# Editing a Minibinder Against Ribonuclease VapC

The starting design is a 72-residue minibinder that rests two helices against its target, ribonuclease VapC from Comamonadaceae.

Target sequence: MILLPDSSVWIDASRGATTSATRFMADRDEQEEIATTGIIFQEVLQGIRHEAQYEVMRERMWCTLILEPRELSTYEIAAQLHRRARQKGLTIRSANDCLIAAIALEHGALLVHNDRDFLALAEIEPALLVYPGRAH

Starting design: LNEELLTPEEREVLAKVKRRVLLRFWRTVIEAAEEGGPLSDEWLNAAWAEFFRQVVIEGEADIAEFRRRRGQ

Predicted starting complex, target first:
């Protein structure tokens, strides 16, 4: 399984914050593949003020599997996800969430998150794998 | 361990080691936080130093094993 933690999960884990997402990542089999995207990489690093912490986080993320948009069509998928959400009256608050979701879709990645926007996108596109998923 | 001297196949062996150690380290940090509460910066820095140490040790071992299988 390719695991794609979003920016908040990286930040939470780096300071030992225990959430359902960080615990899920902690329970993963070592055979599973941890990944990131350029978007997530930028979002995580731009928020780090201390140089030593910046370098450590950069090294960790640099060693992961890097998922990139395959072609212009990846961005079109992101645009369609945004349009479909708006048509259902849902507001996706982060400009990048639809692109992150499109990248996860085309790579078959499990998007590990702490963001209700990804839950909304998974309702719109059932092929989008997210954790946490919709729970009762 | 000089990554510039590795073949593309050996770099992939090392990359898998790095990802494996990162997941193990993630578990270590979260389990410690659950047991003892907030982790000091000193503890976190020592734990990240251990991450890099394990990458070197296990990376050298796995690359040596990969080379043995190819050296015959």
């Amino acid at each position: 399984m390719i695991l794609l933690p979003d920016s908040s999960v990286w930040i939470d884990a780096s300071r030992g914050a225990t959430t359902s997402a960080t615990r899920f990542m902690a329970d993963r089999d070592e055979q599973e593949e941890i990944a990131t995207t350029g978007i997530i990489f930028q979002e995580v690093l731009q928020g780090i003020r201390h140089e030593a912490q910046y370098e450590v986080m950069r090294e960790r993320m640099w060693c992961t599997l890097i998922l990139e948009p395959r072609e212009l069509s990846t961005y079109e998928i992101a645009a369609q996800l945004h349009r479909r959400a708006r048509q259902k009256g849902l507001t996706i608050r982060s400009a990048n969430d639809c692109l992150i979701a499109a990248i996860a879709l085309e790579h078959g990645a499990l998007l590990v998150h702490n963001d209700r926007d990804f839950l909304a996108l998974a309702e719109i596109e059932p092929a989008l794998l997210v954790y946490p998923g919709r729970a009762h | 361990l000089n990554e510039e001297l590795l073949t593309p196949e050996e770099r992939e062996v090392l990359a898998k080691v790095k990802r494996r150690v990162l997941l193990r380290f993630w578990r270590t940090v979260i389990e410690a936080a659950e047991e003892g509460g907030p982790l000091s910066d000193e503890w976190l820095n020592a734990a990240w130093a251990e991450f890099f140490r394990q990458v070197v040790i296990e990376g050298e071992a796995d690359i040596a094993e990969f080379r043995r299988r190819r050296g015959q």

The binder's first helix supplies most of the interface, running from target E33 and C63, across a largely hydrophobic patch around W10 and I34, to G16 and R23. Its second helix meets target V56, E59 and R60.

All structures and effects on binding here are computed predictions, not measurements. Each trial edits the parent sequence, meaning the best design so far, and is compared with it. Edited positions always belong to the binder.

## Trial 1

Problem: In the first helix, binder R20 lies against target E30. What follows from R to E at position 20?

Solution: Predicted binding is reduced, and the parent sequence stays. No reliable pose emerges, but repulsion between the two glutamates is a plausible cause.

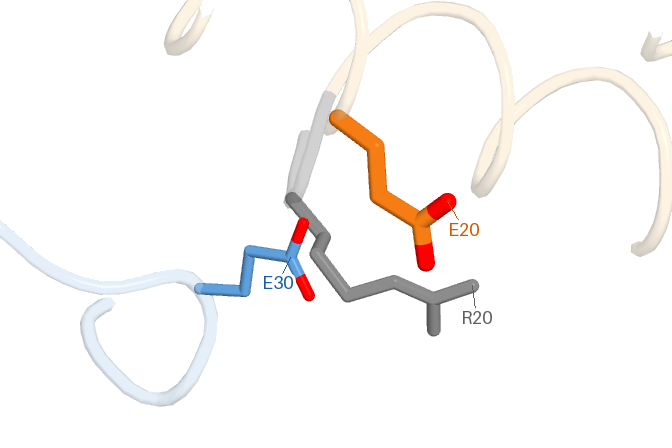
R to E at position 20 beside target E30, with the old side chain gray, the new one orange and the target blue. The close-ups each come from a single predicted structure, whose polar contacts are dashed; the description keeps to bonds found in a majority of the models.

## Trial 2

Problem: Binder I30, in the first helix, sits among target G16, T22, R23 and A26. How does I to M at position 30 fare?

Solution: It ranks far worse and is dropped. The binder cannot be placed with confidence; perhaps long, flexible methionine fits this site less well than compact isoleucine.

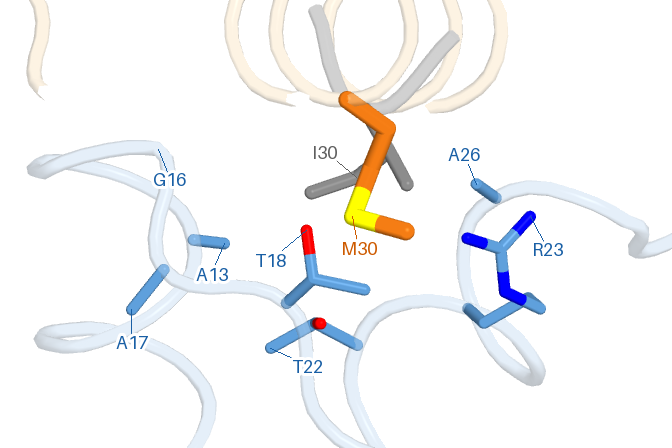
I to M at position 30, with target residues including G16, T22, R23 and A26.

## Trial 3

Problem: In the first helix, binder E31 has no stable target contact, while A33 meets target G16. What do E to D at position 31 and A to G at position 33 do together?

Solution: Predicted binding is greatly improved, and both edits enter the parent sequence. D31 forms a salt bridge with target R23, while G33 only grazes target G16. The shorter acid may position its charge better, and glycine may ease crowding, but this trial cannot separate them.

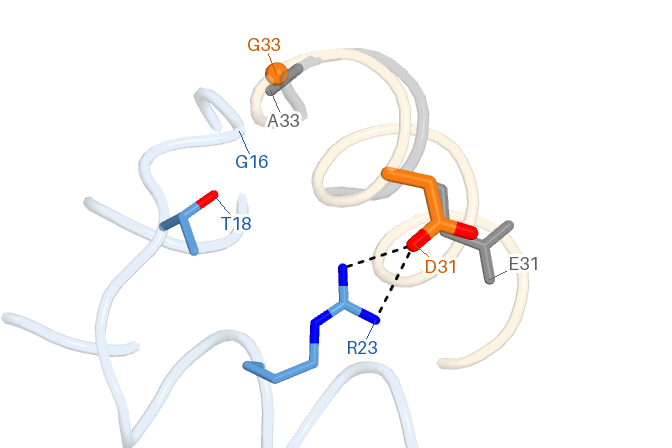
E to D at position 31 and A to G at position 33, with target G16, T18 and R23.

## Trial 4

Problem: Binder I30 now contacts target A13, T22 and A26. What happens with I to S at position 30?

Solution: The variant is expected to be a much weaker binder and is discarded. Serine merely brushes target T22, R23 and A26, probably being too small and polar to replace isoleucine's packing.

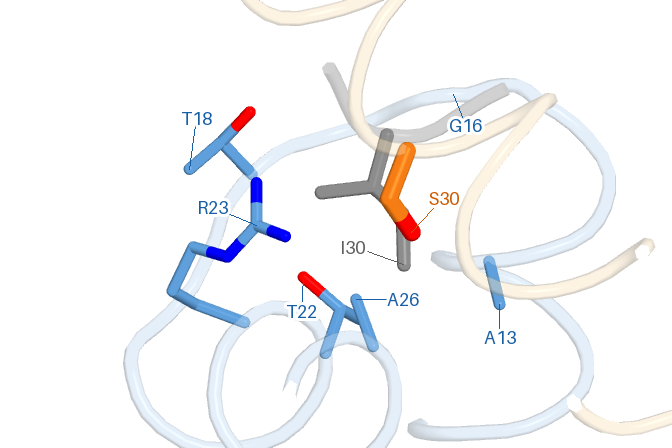
I to S at position 30, with target residues including A13, T22, R23 and A26.

## Trial 5

Problem: Binder R19, in the first helix, forms a salt bridge with target E33 and touches I34 and T64. Binder D41, in the second, skims target Q53. What comes of R to D at position 19 with D to K at position 41?

Solution: The pair ranks far worse, so neither edit is kept. The pose is uncertain. An acid facing target E33 could turn attraction into repulsion, although K41 may also contribute.

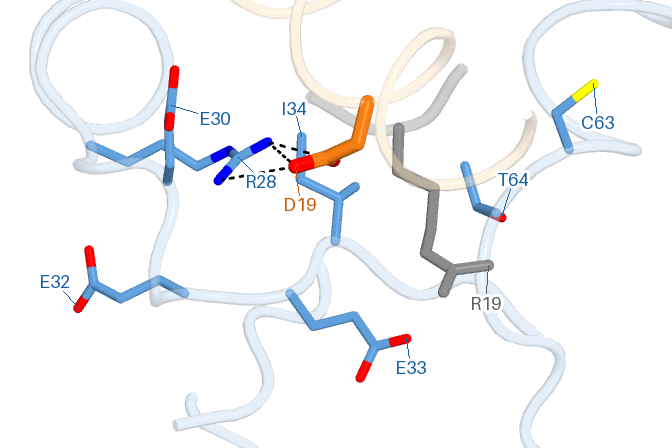
R to D at position 19, with target residues including E33, I34 and T64.

## Trial 6

Problem: Binder F25, in the first helix, leans on target R60. How does F to H at position 25 compare?

Solution: Predicted binding is improved, and H25 joins the parent sequence. Histidine hardly touches target R60, but binder R19, W26 and I30 gain packing, while L22 loses contact with target W10. A smaller ring may let the helix settle more favorably.

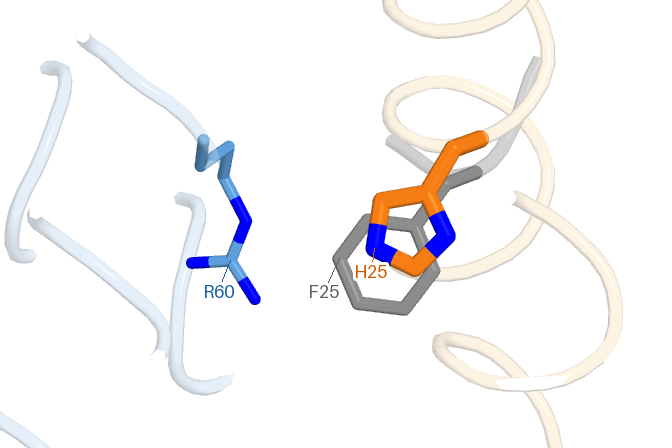
F to H at position 25 beside target R60.

## Trial 7

Problem: Binder D31 makes a salt bridge with target R23. What is the effect of D to A at position 31?

Solution: Predicted binding is sharply reduced, so D31 stays. Alanine makes no lasting target contact, and some packing disappears elsewhere. This single edit suggests that aspartate matters, probably through both its charge and the seating of the helix.

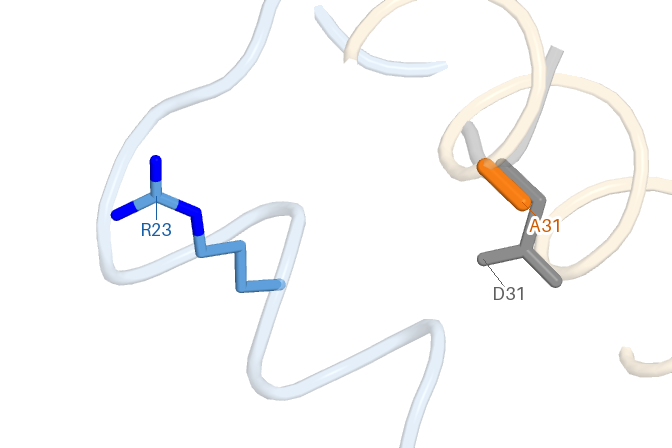
D to A at position 31 beside target R23.

## Trial 8

Problem: In the second helix, binder F52 just reaches target E59. What does F to H at position 52 do?

Solution: This design is expected to be a stronger binder and becomes the parent sequence. Binder H52 and W48 both gain hydrogen bonds to target E59. A polar side chain likely suits this acidic neighbor better than a phenyl ring.

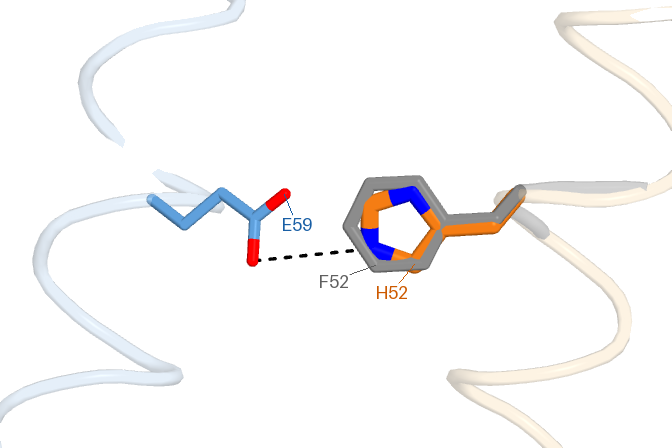
F to H at position 52 beside target E59.

## Trial 9

Problem: Binder L23, in the first helix, touches target E30 and I34. Binder W48 lies across target V56, E59 and R60, hydrogen bonding to E59. How do L to I at position 23 and W to L at position 48 fare?

Solution: They rank far worse and are dropped. I23 keeps leucine's partners and adds target R28, whereas L48 reaches only target V56. Losing tryptophan's broad ring and hydrogen bond is a likely cause, though neither edit is tested alone.

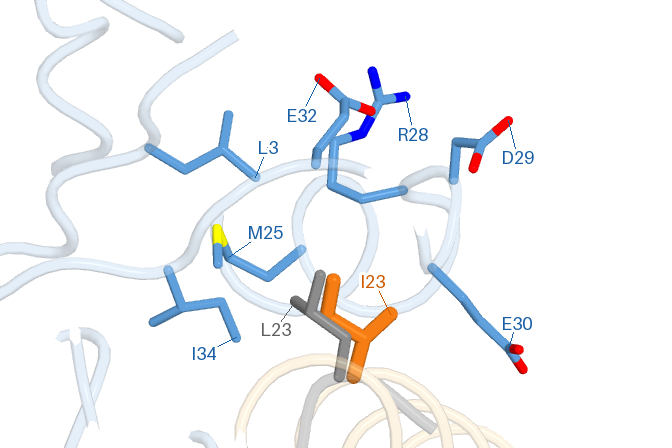
L to I at position 23, with target residues including R28, E30 and I34.

## Trial 10

Problem: Binder R20 still rests against target E30. What about R to F at position 20?

Solution: Predicted binding is reduced, and arginine stays. Phenylalanine also contacts target E30, while binder R19 loses its packing against target E33. This acidic stretch may favor a positive charge over bulk alone.

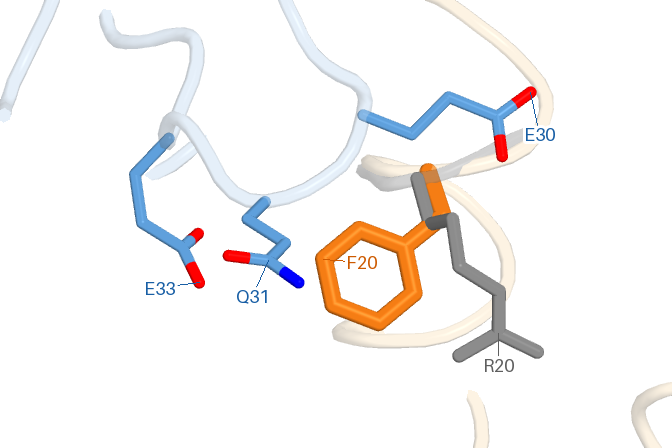
R to F at position 20, with target E30, Q31 and E33.

## Trial 11

Problem: Binder R19 pairs with target E33 and touches T64 and L65; binder I30 meets target A13, T22 and A26. What follows from R to P at position 19 with I to L at position 30?

Solution: A much weaker binder is expected, and the parent sequence stands. P19 loses the salt bridge and only grazes target C63, while L30 trades target A13 for G16. Proline may also distort the helix, but each edit's share is unknown.

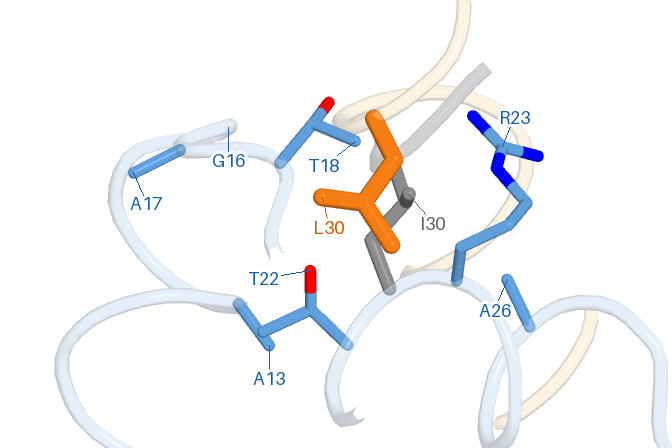
I to L at position 30, with target residues including A13, G16, T22 and A26.

## Trial 12

Problem: Binder G36 sits in a loop without a consistent target contact. What does G to R at position 36 do?

Solution: Predicted binding is essentially unchanged, and the edit is not carried forward. Arginine finds no regular partner either, which probably explains the result.

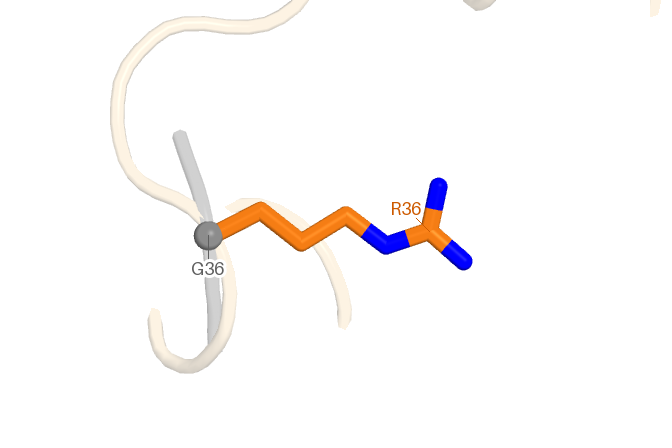
G to R at position 36, with no target residue close enough to be drawn.

## Trial 13

Problem: Binder H52 hydrogen bonds to target E59. How does H to K at position 52 compare?

Solution: It ranks about the same, so H52 stays. Lysine makes only glancing contact with target E59. That particular hydrogen bond therefore seems dispensable, perhaps because a positive charge near the acid serves similarly.

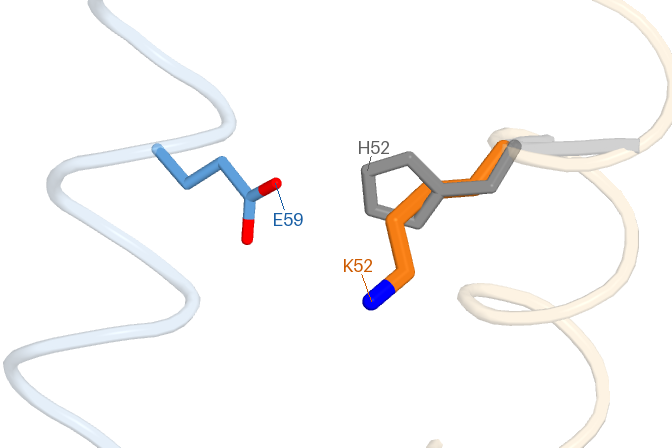
H to K at position 52 beside target E59.

## Trial 14

Problem: Binder H25 lightly touches target R60. What happens with H to D at position 25?

Solution: The design ranks worse and is set aside. D25 gains a salt bridge with target R60, yet binder W48 loses its hydrogen bond to target E59. The new pair may not repay that loss or the cost of stripping water from aspartate.

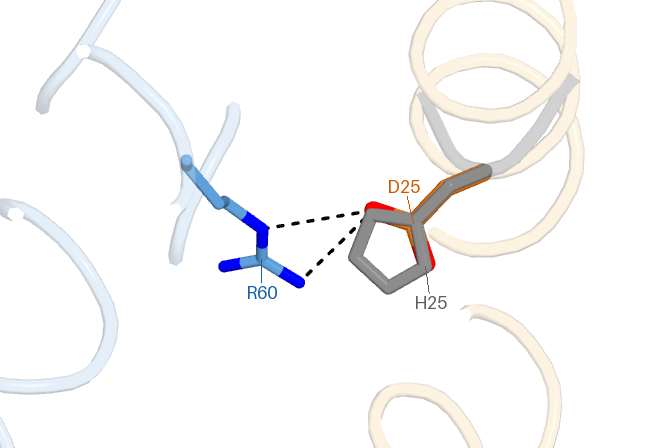
H to D at position 25 beside target R60.

## Trial 15

Problem: Binder R20 contacts target E30, and binder D31 pairs with target R23. What comes of R to K at position 20 with D to W at position 31?

Solution: Predicted binding is greatly reduced, and both edits are dropped. K20 retains the charge and contact, while W31 loses the salt bridge and skims target A26 and D27. Position 31 is the likelier cause, given the alanine result there.

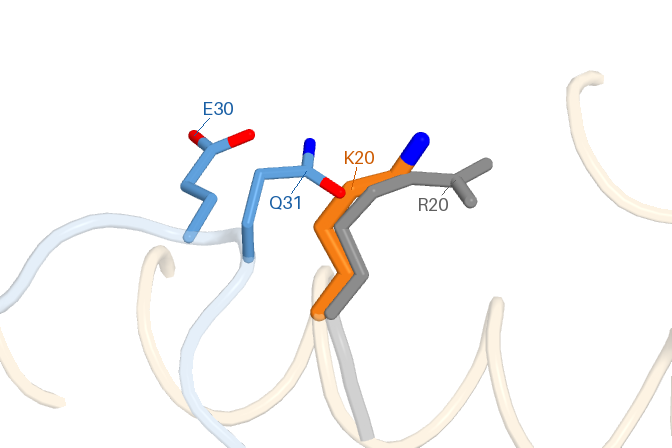
R to K at position 20, with target E30 and Q31.

## Trial 16

Problem: In the first helix, binder R27 rests on target A26 and hydrogen bonds to its backbone. What is the effect of R to K at position 27?

Solution: Predicted binding is about unchanged, and R27 remains. Lysine still touches target A26, but lacks the hydrogen bond and approaches the like-charged target R23. The contacts do not explain this tolerance.

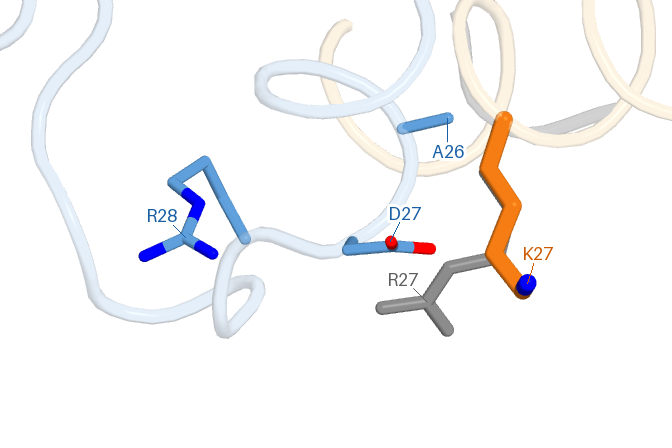
R to K at position 27, with target A26, D27 and R28.

## Trial 17

Problem: Binder D31 and E34, both in the first helix, form salt bridges with target R23. How do D to L at position 31 and E to I at position 34 fare?

Solution: The pair ranks worse and is not kept. Both bridges vanish: L31 has no steady partner, while I34 lies against target T18 and R23. That packing may offer some compensation, since the setback is milder than with alanine at position 31.

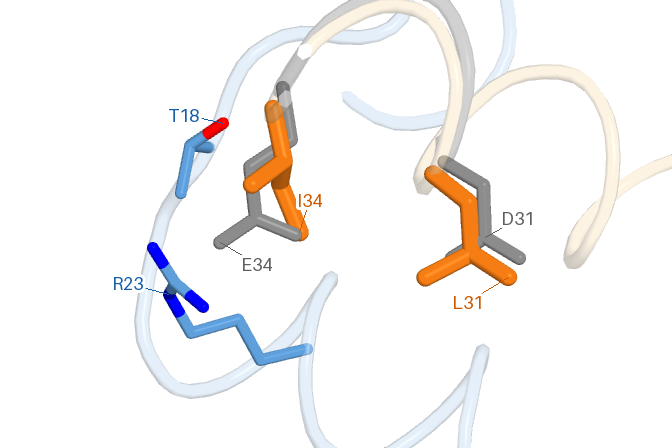
D to L at position 31 and E to I at position 34, with target T18 and R23.

## What this target wants from a binder

The best design comes from trial 8 and ranks far better than the start. It carries F to H at position 25, E to D at position 31, A to G at position 33 and F to H at position 52, and its interface is predicted with confidence.

Final design: LNEELLTPEEREVLAKVKRRVLLRHWRTVIDAGEEGGPLSDEWLNAAWAEFHRQVVIEGEADIAEFRRRRGQ

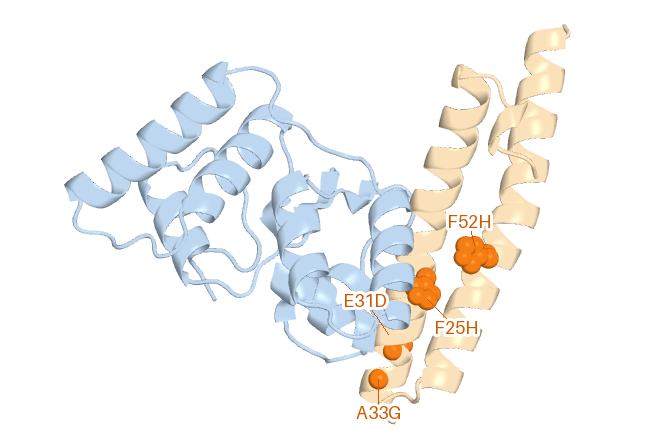
The final complex, with the target pale blue, the binder pale orange and side chains that differ from the start as orange spheres.

The predictions favor a hydrophobic center on the first helix. Binder L22, L23 and W26 gather around target I34, with W26 also reaching W10 and its neighbors, although L22 and W26 are never varied. Position 30 prefers isoleucine to methionine or serine.

Around this center, the predictions favor complementary charges: binder R19, R20 and R24 toward target E30 and E33, and binder D31 and E34 toward target R23. Histidine is the best residue tried at position 25, while glycine at position 33 is supported only alongside D31. On the second helix, the favored arrangement is tryptophan at position 48, with histidine or lysine at position 52 near target E59.

The predictions argue against acids facing target E30 and E33, proline within the first helix, nonpolar residues at position 31 and a smaller side chain at position 48, though several of these warnings rest on paired edits. Aspartate at position 25 is also disfavored, so an added salt bridge should be judged together with what the rest of the interface loses.